Designing an antibody Fv against dodecin

Target, dodecin from Microvirga: MSIVKMVELSSQSTSSWEDATRQAVERASQSLRNIRSVWVKEFEAVVENEQVTQFRVVLKVAFQLEEGTSARSTRSMGSEEIQGLE

Starting Fv, with heavy and light chains each numbered sequentially: VH: QVQLVESGGGVVRPGRSLRLSCAASGFTFSTYSMNWVRQAPGKGLEWVAYIRYNGSKKYYRDSVKGRFTISRDDSKNTLYLQMNSLRTEDTAVYYCARPGSLDDNLFLQTGAMGVWGLGTTVTVSS VL: DIVMTQSPLSLSVTPGEPASISCRSSQSLDEPDSDVFVDWYLQKPGHSPQLLIYLDILRASGVPDRFSGSGSGTEYTLKISRVEAEDVGVYYCMQDGDYPQTFGQGTKLEIK

Here is the predicted structure of the unmutated complex.
Amino acid sequence: MSIVKMVELSSQSTSSWEDATRQAVERASQSLRNIRSVWVKEFEAVVENEQVTQFRVVLKVAFQLEEGTSARSTRSMGSEEIQGLE
Amino acid sequence: QVQLVESGGGVVRPGRSLRLSCAASGFTFSTYSMNWVRQAPGKGLEWVAYIRYNGSKKYYRDSVKGRFTISRDDSKNTLYLQMNSLRTEDTAVYYCARPGSLDDNLFLQTGAMGVWGLGTTVTVSS
Amino acid sequence: DIVMTQSPLSLSVTPGEPASISCRSSQSLDEPDSDVFVDWYLQKPGHSPQLLIYLDILRASGVPDRFSGSGSGTEYTLKISRVEAEDVGVYYCMQDGDYPQTFGQGTKLEIK
Repeated sequence: MSIVKMVELSSQSTSSWEDATRQAVERASQSLRNIRSVWVKEFEAVVENEQVTQFRVVLKVAFQLEEGTSARSTRSMGSEEIQGLE
Repeated sequence: QVQLVESGGGVVRPGRSLRLSCAASGFTFSTYSMNWVRQAPGKGLEWVAYIRYNGSKKYYRDSVKGRFTISRDDSKNTLYLQMNSLRTEDTAVYYCARPGSLDDNLFLQTGAMGVWGLGTTVTVSS
Repeated sequence: DIVMTQSPLSLSVTPGEPASISCRSSQSLDEPDSDVFVDWYLQKPGHSPQLLIYLDILRASGVPDRFSGSGSGTEYTLKISRVEAEDVGVYYCMQDGDYPQTFGQGTKLEIK
């Protein structure tokens, strides 16, 4: 039996909020299974020296926890595969 | 190397103040919410305070509300805890703690504390 | 406030044998669209805490696969499939996502 939970994450990109969101989903899928959708709670632009330097989003991500399973196994296979919490 | 280093602890009498600092290095400090957690001698862990990455939210445990203030200075990569009106029950090792990240640009906002400092000791005694 | 209650409070284990630590929350953490999770920490003697398990079941980076988390509702469990000497210390569960965030009392694990 899988339980659907919501986790709040933030992500950022130098390019756009859309890019920050897309990359967040791509990266989160390496640890979180069965992501169906994300809710964008906040848009933020970081401003330094009167210029936008980062496009930041705060997301709520719906995903499934599988009973009795560990983090996705790829995090333990090598540096590229380290996907666990740092 | 991701690192958090606390300082500012010491021995003080009740009613006095201390300011703890937590110097962050090896990561982009401004993207992380931060926490203070304390541990009284021989006791368990106790969450104390939280500040959101952009400073928009601060939370405190009830026993320190009105006496402690969490703050951050992103230009100095430093987290602070101003502790006023100290009491003997505030005696503890104080840790600063950063949330974990799933990768370099994907961060837990209120989640698990993946990086901890070594702690700084505060002793409040008569 | 959500109270987290650990059992047992101390545990003596022969090396190579399994260990199991329970954490009970004072209210269900599985509400629809809930963003409250259970995390597990180990504090080795003389050290700062280190994260073992986050989001109920996911292992933190560098944590051996002999550690696993499980649970739902009010009952959450950390299991160690084969205890090793380096596993000694105090284990804490914590609920994250509801303020104030709260730890269990700790479970001291010793080698028999």

All structures and binding outcomes here are computational predictions, and none has been measured.

1. What does heavy F107->Y / light D33->G do to the starting design? Result: Predicted binding is improved. Heavy Y107 keeps the backbone hydrogen bond with target S10. Light D33 only grazes target M6, whereas G33 bonds backbone to backbone with target V4, perhaps helped by glycine's flexibility. The pose shifts, and light D30 loses its salt bridge to target K5. Neither swap is tested alone, and both enter the working design.

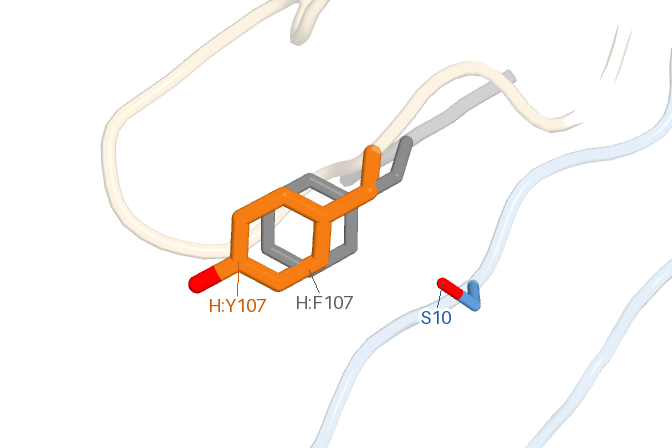
Heavy F107->Y beside target S10, with the old side chain gray, the new one orange and the target blue. Only one of the repeated predictions is pictured each time, with dashes for its possible hydrogen bonds; the description keeps to bonds found in a majority of the models.

2. How does heavy R52->Y / heavy L108->M compare with the working design? Result: Predicted binding is unchanged, so neither swap is kept. Heavy R52 forms salt bridges with target E8 and E42. Tyrosine hydrogen-bonds to both and rests against E42, which suggests that neutral polar contacts can stand in for the charge. Heavy 108 trades target L9 for another leucine, L85.

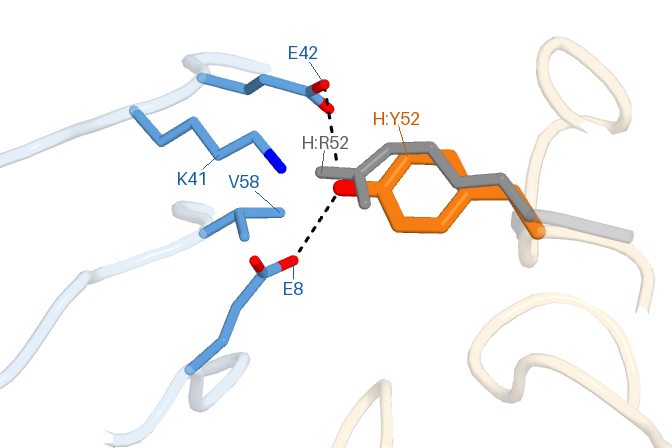
Heavy R52->Y with target E8, K41, E42 and V58.

3. What follows from heavy Y53->H / heavy T110->S / light Y54->F? Result: The variant ties with the working design in silico and is set aside. In a shifted pose, heavy 53 exchanges packing against target V58 for a hydrogen bond to target E44. Heavy 110 loses marginal contacts, and light F54 reaches target I82 as well as L85. These gains and losses may cancel.

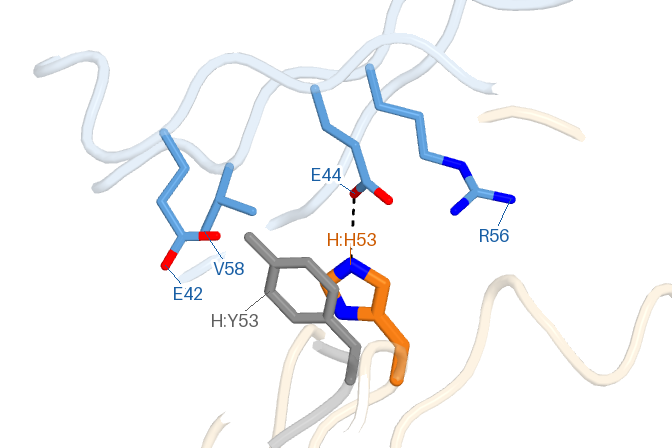
Heavy Y53->H with target E42, E44, R56 and V58.

4. What happens with heavy R52->L / heavy D103->L / heavy L108->D / light S34->P? Result: Predicted binding is sharply reduced, and the swaps are dropped. No reliable pose emerges, so only the old contacts offer clues. The leucines cannot make the salt bridges to target E8, E42 and R27, aspartate brings charge toward hydrophobic target L9, and proline may disturb the backbone bond with target M6. Any of these could contribute.

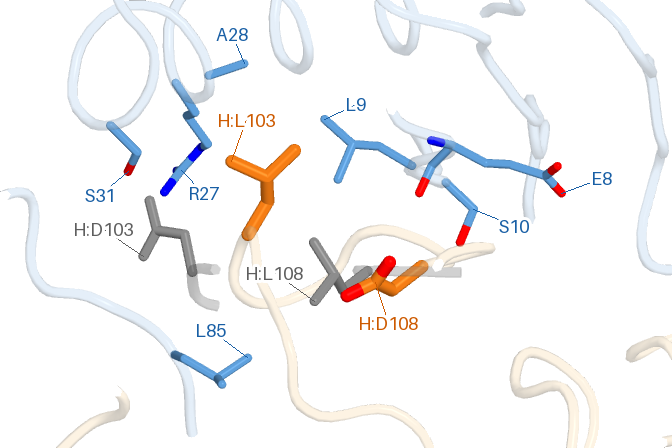
Heavy D103->L / heavy L108->D, laid onto the earlier pose, near target L9, R27 and L85.

5. What is the effect of heavy Y53->F alone? Result: The modelled interface improves, and the swap joins the working design. Tyrosine lies against target V58, while phenylalanine lies against both V58 and R56. Only the hydroxyl is removed, so this patch of strand seems to prefer a less polar ring.

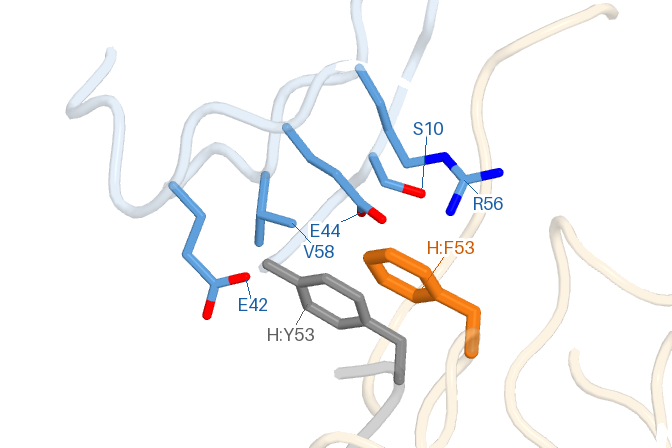
Heavy Y53->F with target S10, E42, E44, R56 and V58.

6. How does heavy L106->D / light L58->Q fare? Result: It underperforms badly in silico and is discarded. The variant cannot be placed on the target with confidence. In the working design, heavy L106 nestles among target L9, A24, R27 and A28, between strand and helix, and light L58 meets target M77. Burying a carboxylate in the heavy L106 site is probably costly, though the light swap may share the blame.

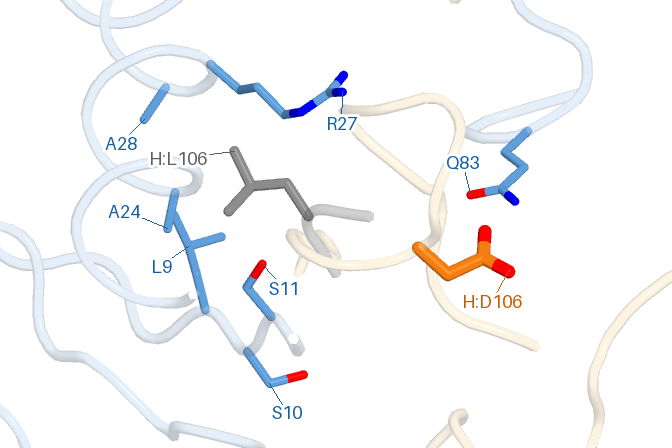
Heavy L106->D, laid onto the earlier pose, among target L9, A24, R27 and A28.

7. What comes of heavy R52->G / heavy S101->T / heavy V115->Y / light L58->F? Result: Predicted binding is reduced, and the working design stands. Glycine gives up the salt bridges to target E8 and E42, while heavy 101 stays peripheral. The new rings find partners: heavy Y115 meets target E80 and E81, and light F58 meets target L32, A71 and R75. However, the pose moves, parting light L51 and Y54 from target L85. The added packing apparently fails to cover the losses.

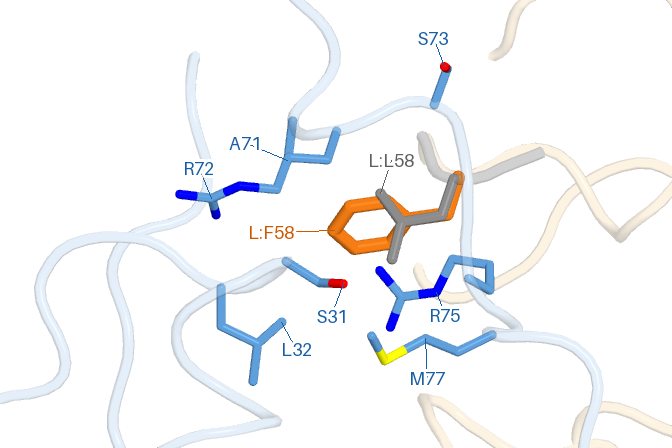
Light L58->F with target L32, A71, R75 and M77.

8. What does the charge reversal heavy K57->E do? Result: It is predicted to be harmless, but brings no gain and is not adopted. Neither side chain holds a steady contact with the target, which probably explains the tolerance. Elsewhere, light D56 loses touch with target L65.

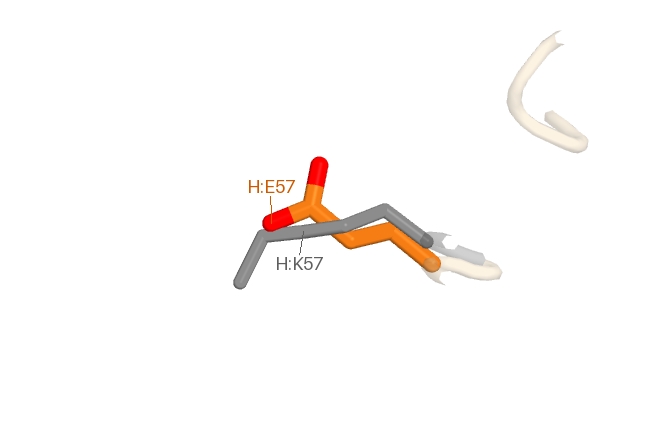
Heavy K57->E, with no target residue close enough to draw.

9. How does the design respond to heavy L102->T? Result: The modelled interface deteriorates severely, and leucine stays. Heavy L102 presses against target L9 and L32, whereas the shorter, more polar threonine makes no lasting contact. The pose shifts, separating heavy D103 from target R27 and heavy F53 from target R56. This single swap suggests that the leucine anchors its loop, CDR-H3.

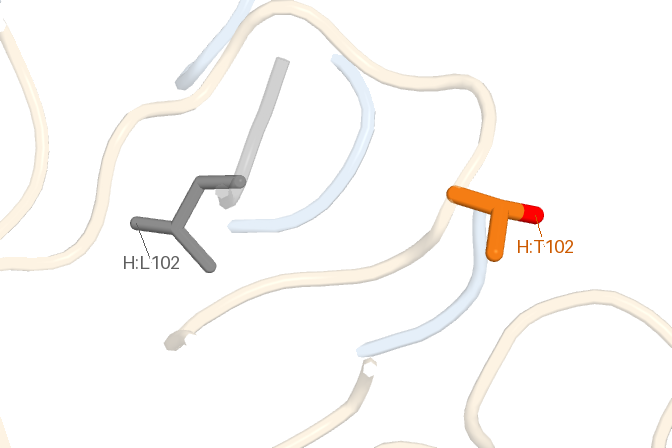
Heavy L102->T, with the old binder laid onto the new pose and no target residue near enough to draw.

10. Where does heavy S101->T / heavy D103->S lead? Result: Predicted binding holds level, and the pair is not kept. Heavy 101 only brushes the target's C-terminal end with either side chain. Serine at heavy 103 gives up the salt bridge and packing with target R27, so that ion pair appears dispensable.

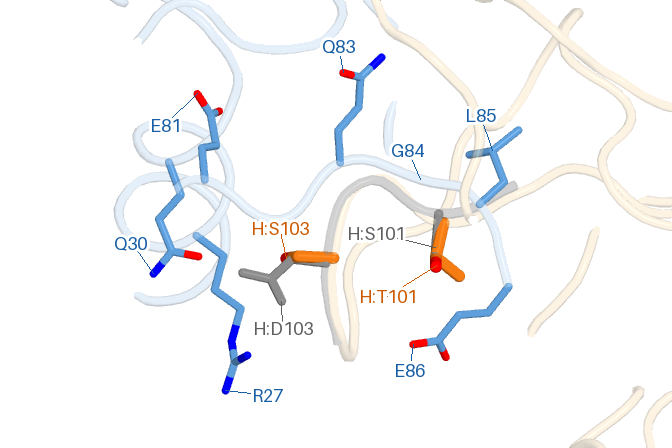
Heavy S101->T / heavy D103->S with target R27, Q30, L85 and E86.

11. What about heavy N54->G / heavy L102->V / heavy D103->E / light S34->N? Result: The variant is inferior by the score and is left behind. Heavy 54 loses its hydrogen bond to target E44, and light 34 its backbone bond with target M6. Valine at heavy 102 only skims target L9, again suggesting that leucine's reach matters. Heavy E103 still lies against target R27 but trades the salt bridge for a hydrogen bond to target S31. With four swaps and a shifted pose, no single cause is established.

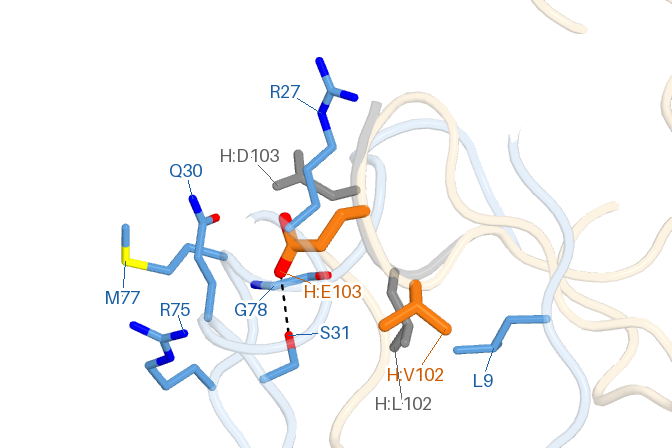
Heavy L102->V / heavy D103->E with target L9, R27, S31 and G78.

12. How does heavy T31->N / heavy K57->E / light I57->Y / light Q101->Y perform? Result: It outperforms the working design in silico, and all four swaps carry forward. Heavy N31 turns a glancing contact with target R56 into a hydrogen bond. The larger light Y57 keeps target L65 and adds T69, although light D56 loses its contact with L65. Heavy E57 and light Y101 make no steady target contact, so the other two swaps are likelier contributors, though neither is isolated.

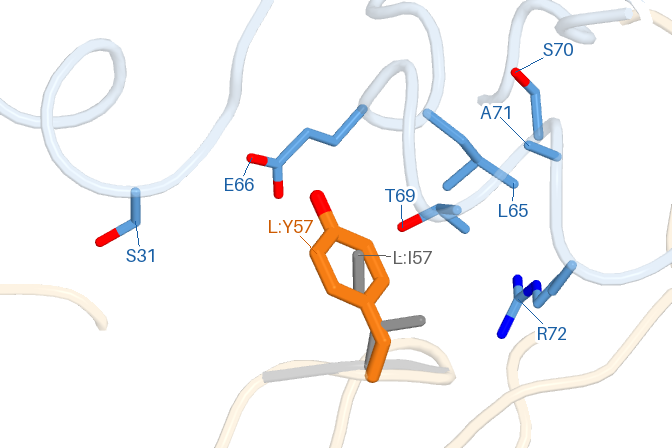
Light I57->Y with target L65, E66 and T69.

13. What does heavy P99->Q / heavy G114->D / light D96->S bring? Result: The set is predicted to be helpful and enters the working design. None of these positions has a steady target contact before or after, so direct contacts do not explain the gain. Replacing proline and glycine may alter the shape of CDR-H3. In the shifted pose, heavy F53 reaches target S10, and heavy E57 forms a salt bridge with target K41 while approaching the like-charged E42.

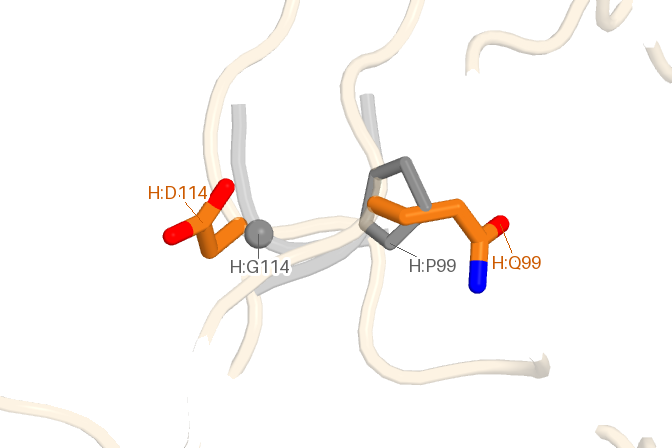
Heavy P99->Q / heavy G114->D, with no target residue close enough to draw.

14. What is the outcome of light D35->L? Result: Predicted binding is greatly reduced, so aspartate remains. Light D35 sits against target M6, while leucine turns to target V7 and F63. The pose moves, and backbone hydrogen bonds vanish from light L29 and V36 to target K5 and from light S34 to target M6. The new hydrophobic contact seems to pull CDR-L1 out of alignment with the target strand.

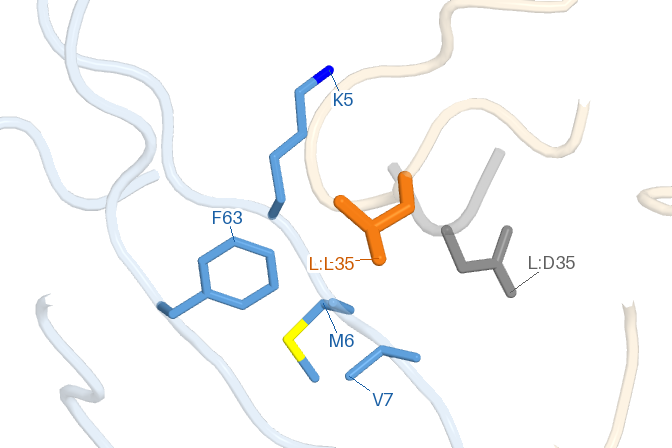
Light D35->L with target K5, M6, V7 and F63.

15. How does heavy R52->K / heavy Q109->D turn out? Result: The pair is predicted to be very harmful and is rejected. The variant has no dependable pose. In the working design, heavy Q109 pairs its backbone with target E8, lies along E8 and L9, and hydrogen-bonds to target S10. A shorter, acidic side chain might miss S10 and repel E8. Lysine keeps the charge at heavy 52 but may not span target E8 and E42 as arginine does. The two effects cannot be separated.

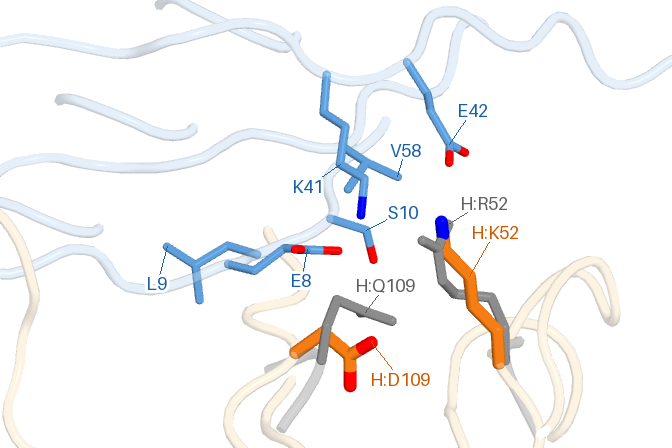
Heavy R52->K / heavy Q109->D, laid onto the earlier pose, near target E8, L9, S10 and E42.

16. What follows from heavy A112->G? Result: Predicted binding is essentially unchanged, and alanine is retained. The pose shifts, but neither residue engages the target steadily, so the methyl group seems to matter little.

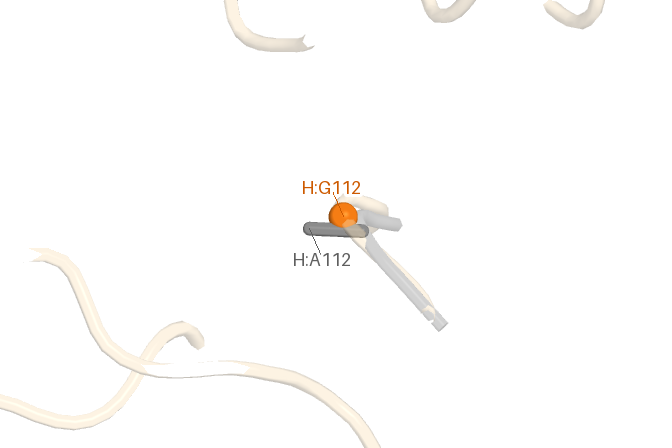
Heavy A112->G, with no target residue close enough to draw.

17. What does heavy F53->I / heavy N105->D do? Result: The modelled interface deteriorates markedly, and neither swap is kept. Isoleucine retains target R56 but loses S10 and V58, perhaps for want of a broad ring. Heavy 105 abandons its hydrogen bonds to target S11 and Q12 for a salt bridge with target R27, and the pose shifts. The new charge may draw the loop off the strand, but either swap could be responsible.

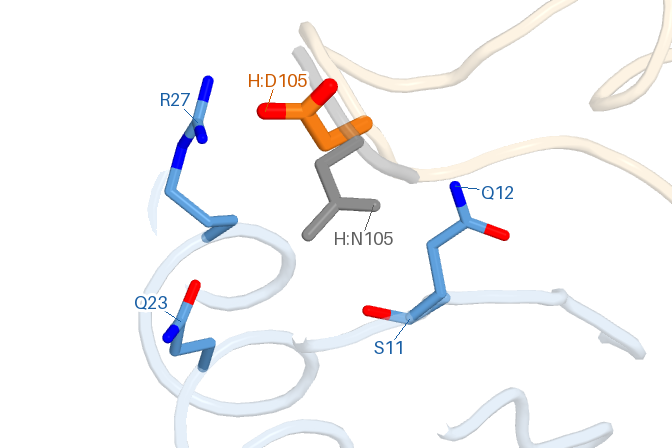
Heavy N105->D with target S11, Q12, Q23 and R27.

The best design overall is variant 13, far superior to the start by the score. It carries heavy T31->N / Y53->F / K57->E / P99->Q / F107->Y / G114->D and light D33->G / I57->Y / D96->S / Q101->Y.

Final sequence: VH: QVQLVESGGGVVRPGRSLRLSCAASGFTFSNYSMNWVRQAPGKGLEWVAYIRFNGSEKYYRDSVKGRFTISRDDSKNTLYLQMNSLRTEDTAVYYCARQGSLDDNLYLQTGAMDVWGLGTTVTVSS VL: DIVMTQSPLSLSVTPGEPASISCRSSQSLDEPGSDVFVDWYLQKPGHSPQLLIYLDYLRASGVPDRFSGSGSGTEYTLKISRVEAEDVGVYYCMQSGDYPYTFGQGTKLEIK

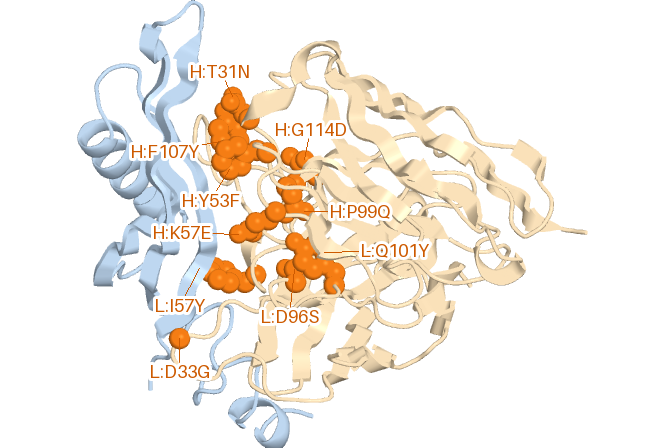
The whole final complex, with the target pale blue, the binder pale orange and side chains that differ from the start as orange spheres.

The predictions favor a binder that follows the target strand from V4 to Q12 with backbone hydrogen bonds. Light L29, G33, S34 and V36 hold one end, with the ring of light F37 against target K5 to V7 and F63. Heavy N105, Y107 and Q109 hold the other. Beside the strand, leucines at heavy 102, 106 and 108 cover the hydrophobic surface around target L9, with the clearest evidence for heavy 102.

At heavy 53, the predictions favor an aromatic ring over target R56 and V58, with phenylalanine the best of those tried. Heavy 52 appears to need a side chain that engages both target E8 and E42, as arginine and tyrosine do. Heavy 101, 103, 110 and 112 tolerate some change.

The swaps to avoid, by these predictions, are threonine at heavy 102 and leucine at light 35, each very costly alone. Acidic residues at heavy 105, 106, 108 and 109 also look risky, although each is tested only alongside other swaps. New packing or a new salt bridge is not expected to repay the loss of hydrogen bonds along the target strand.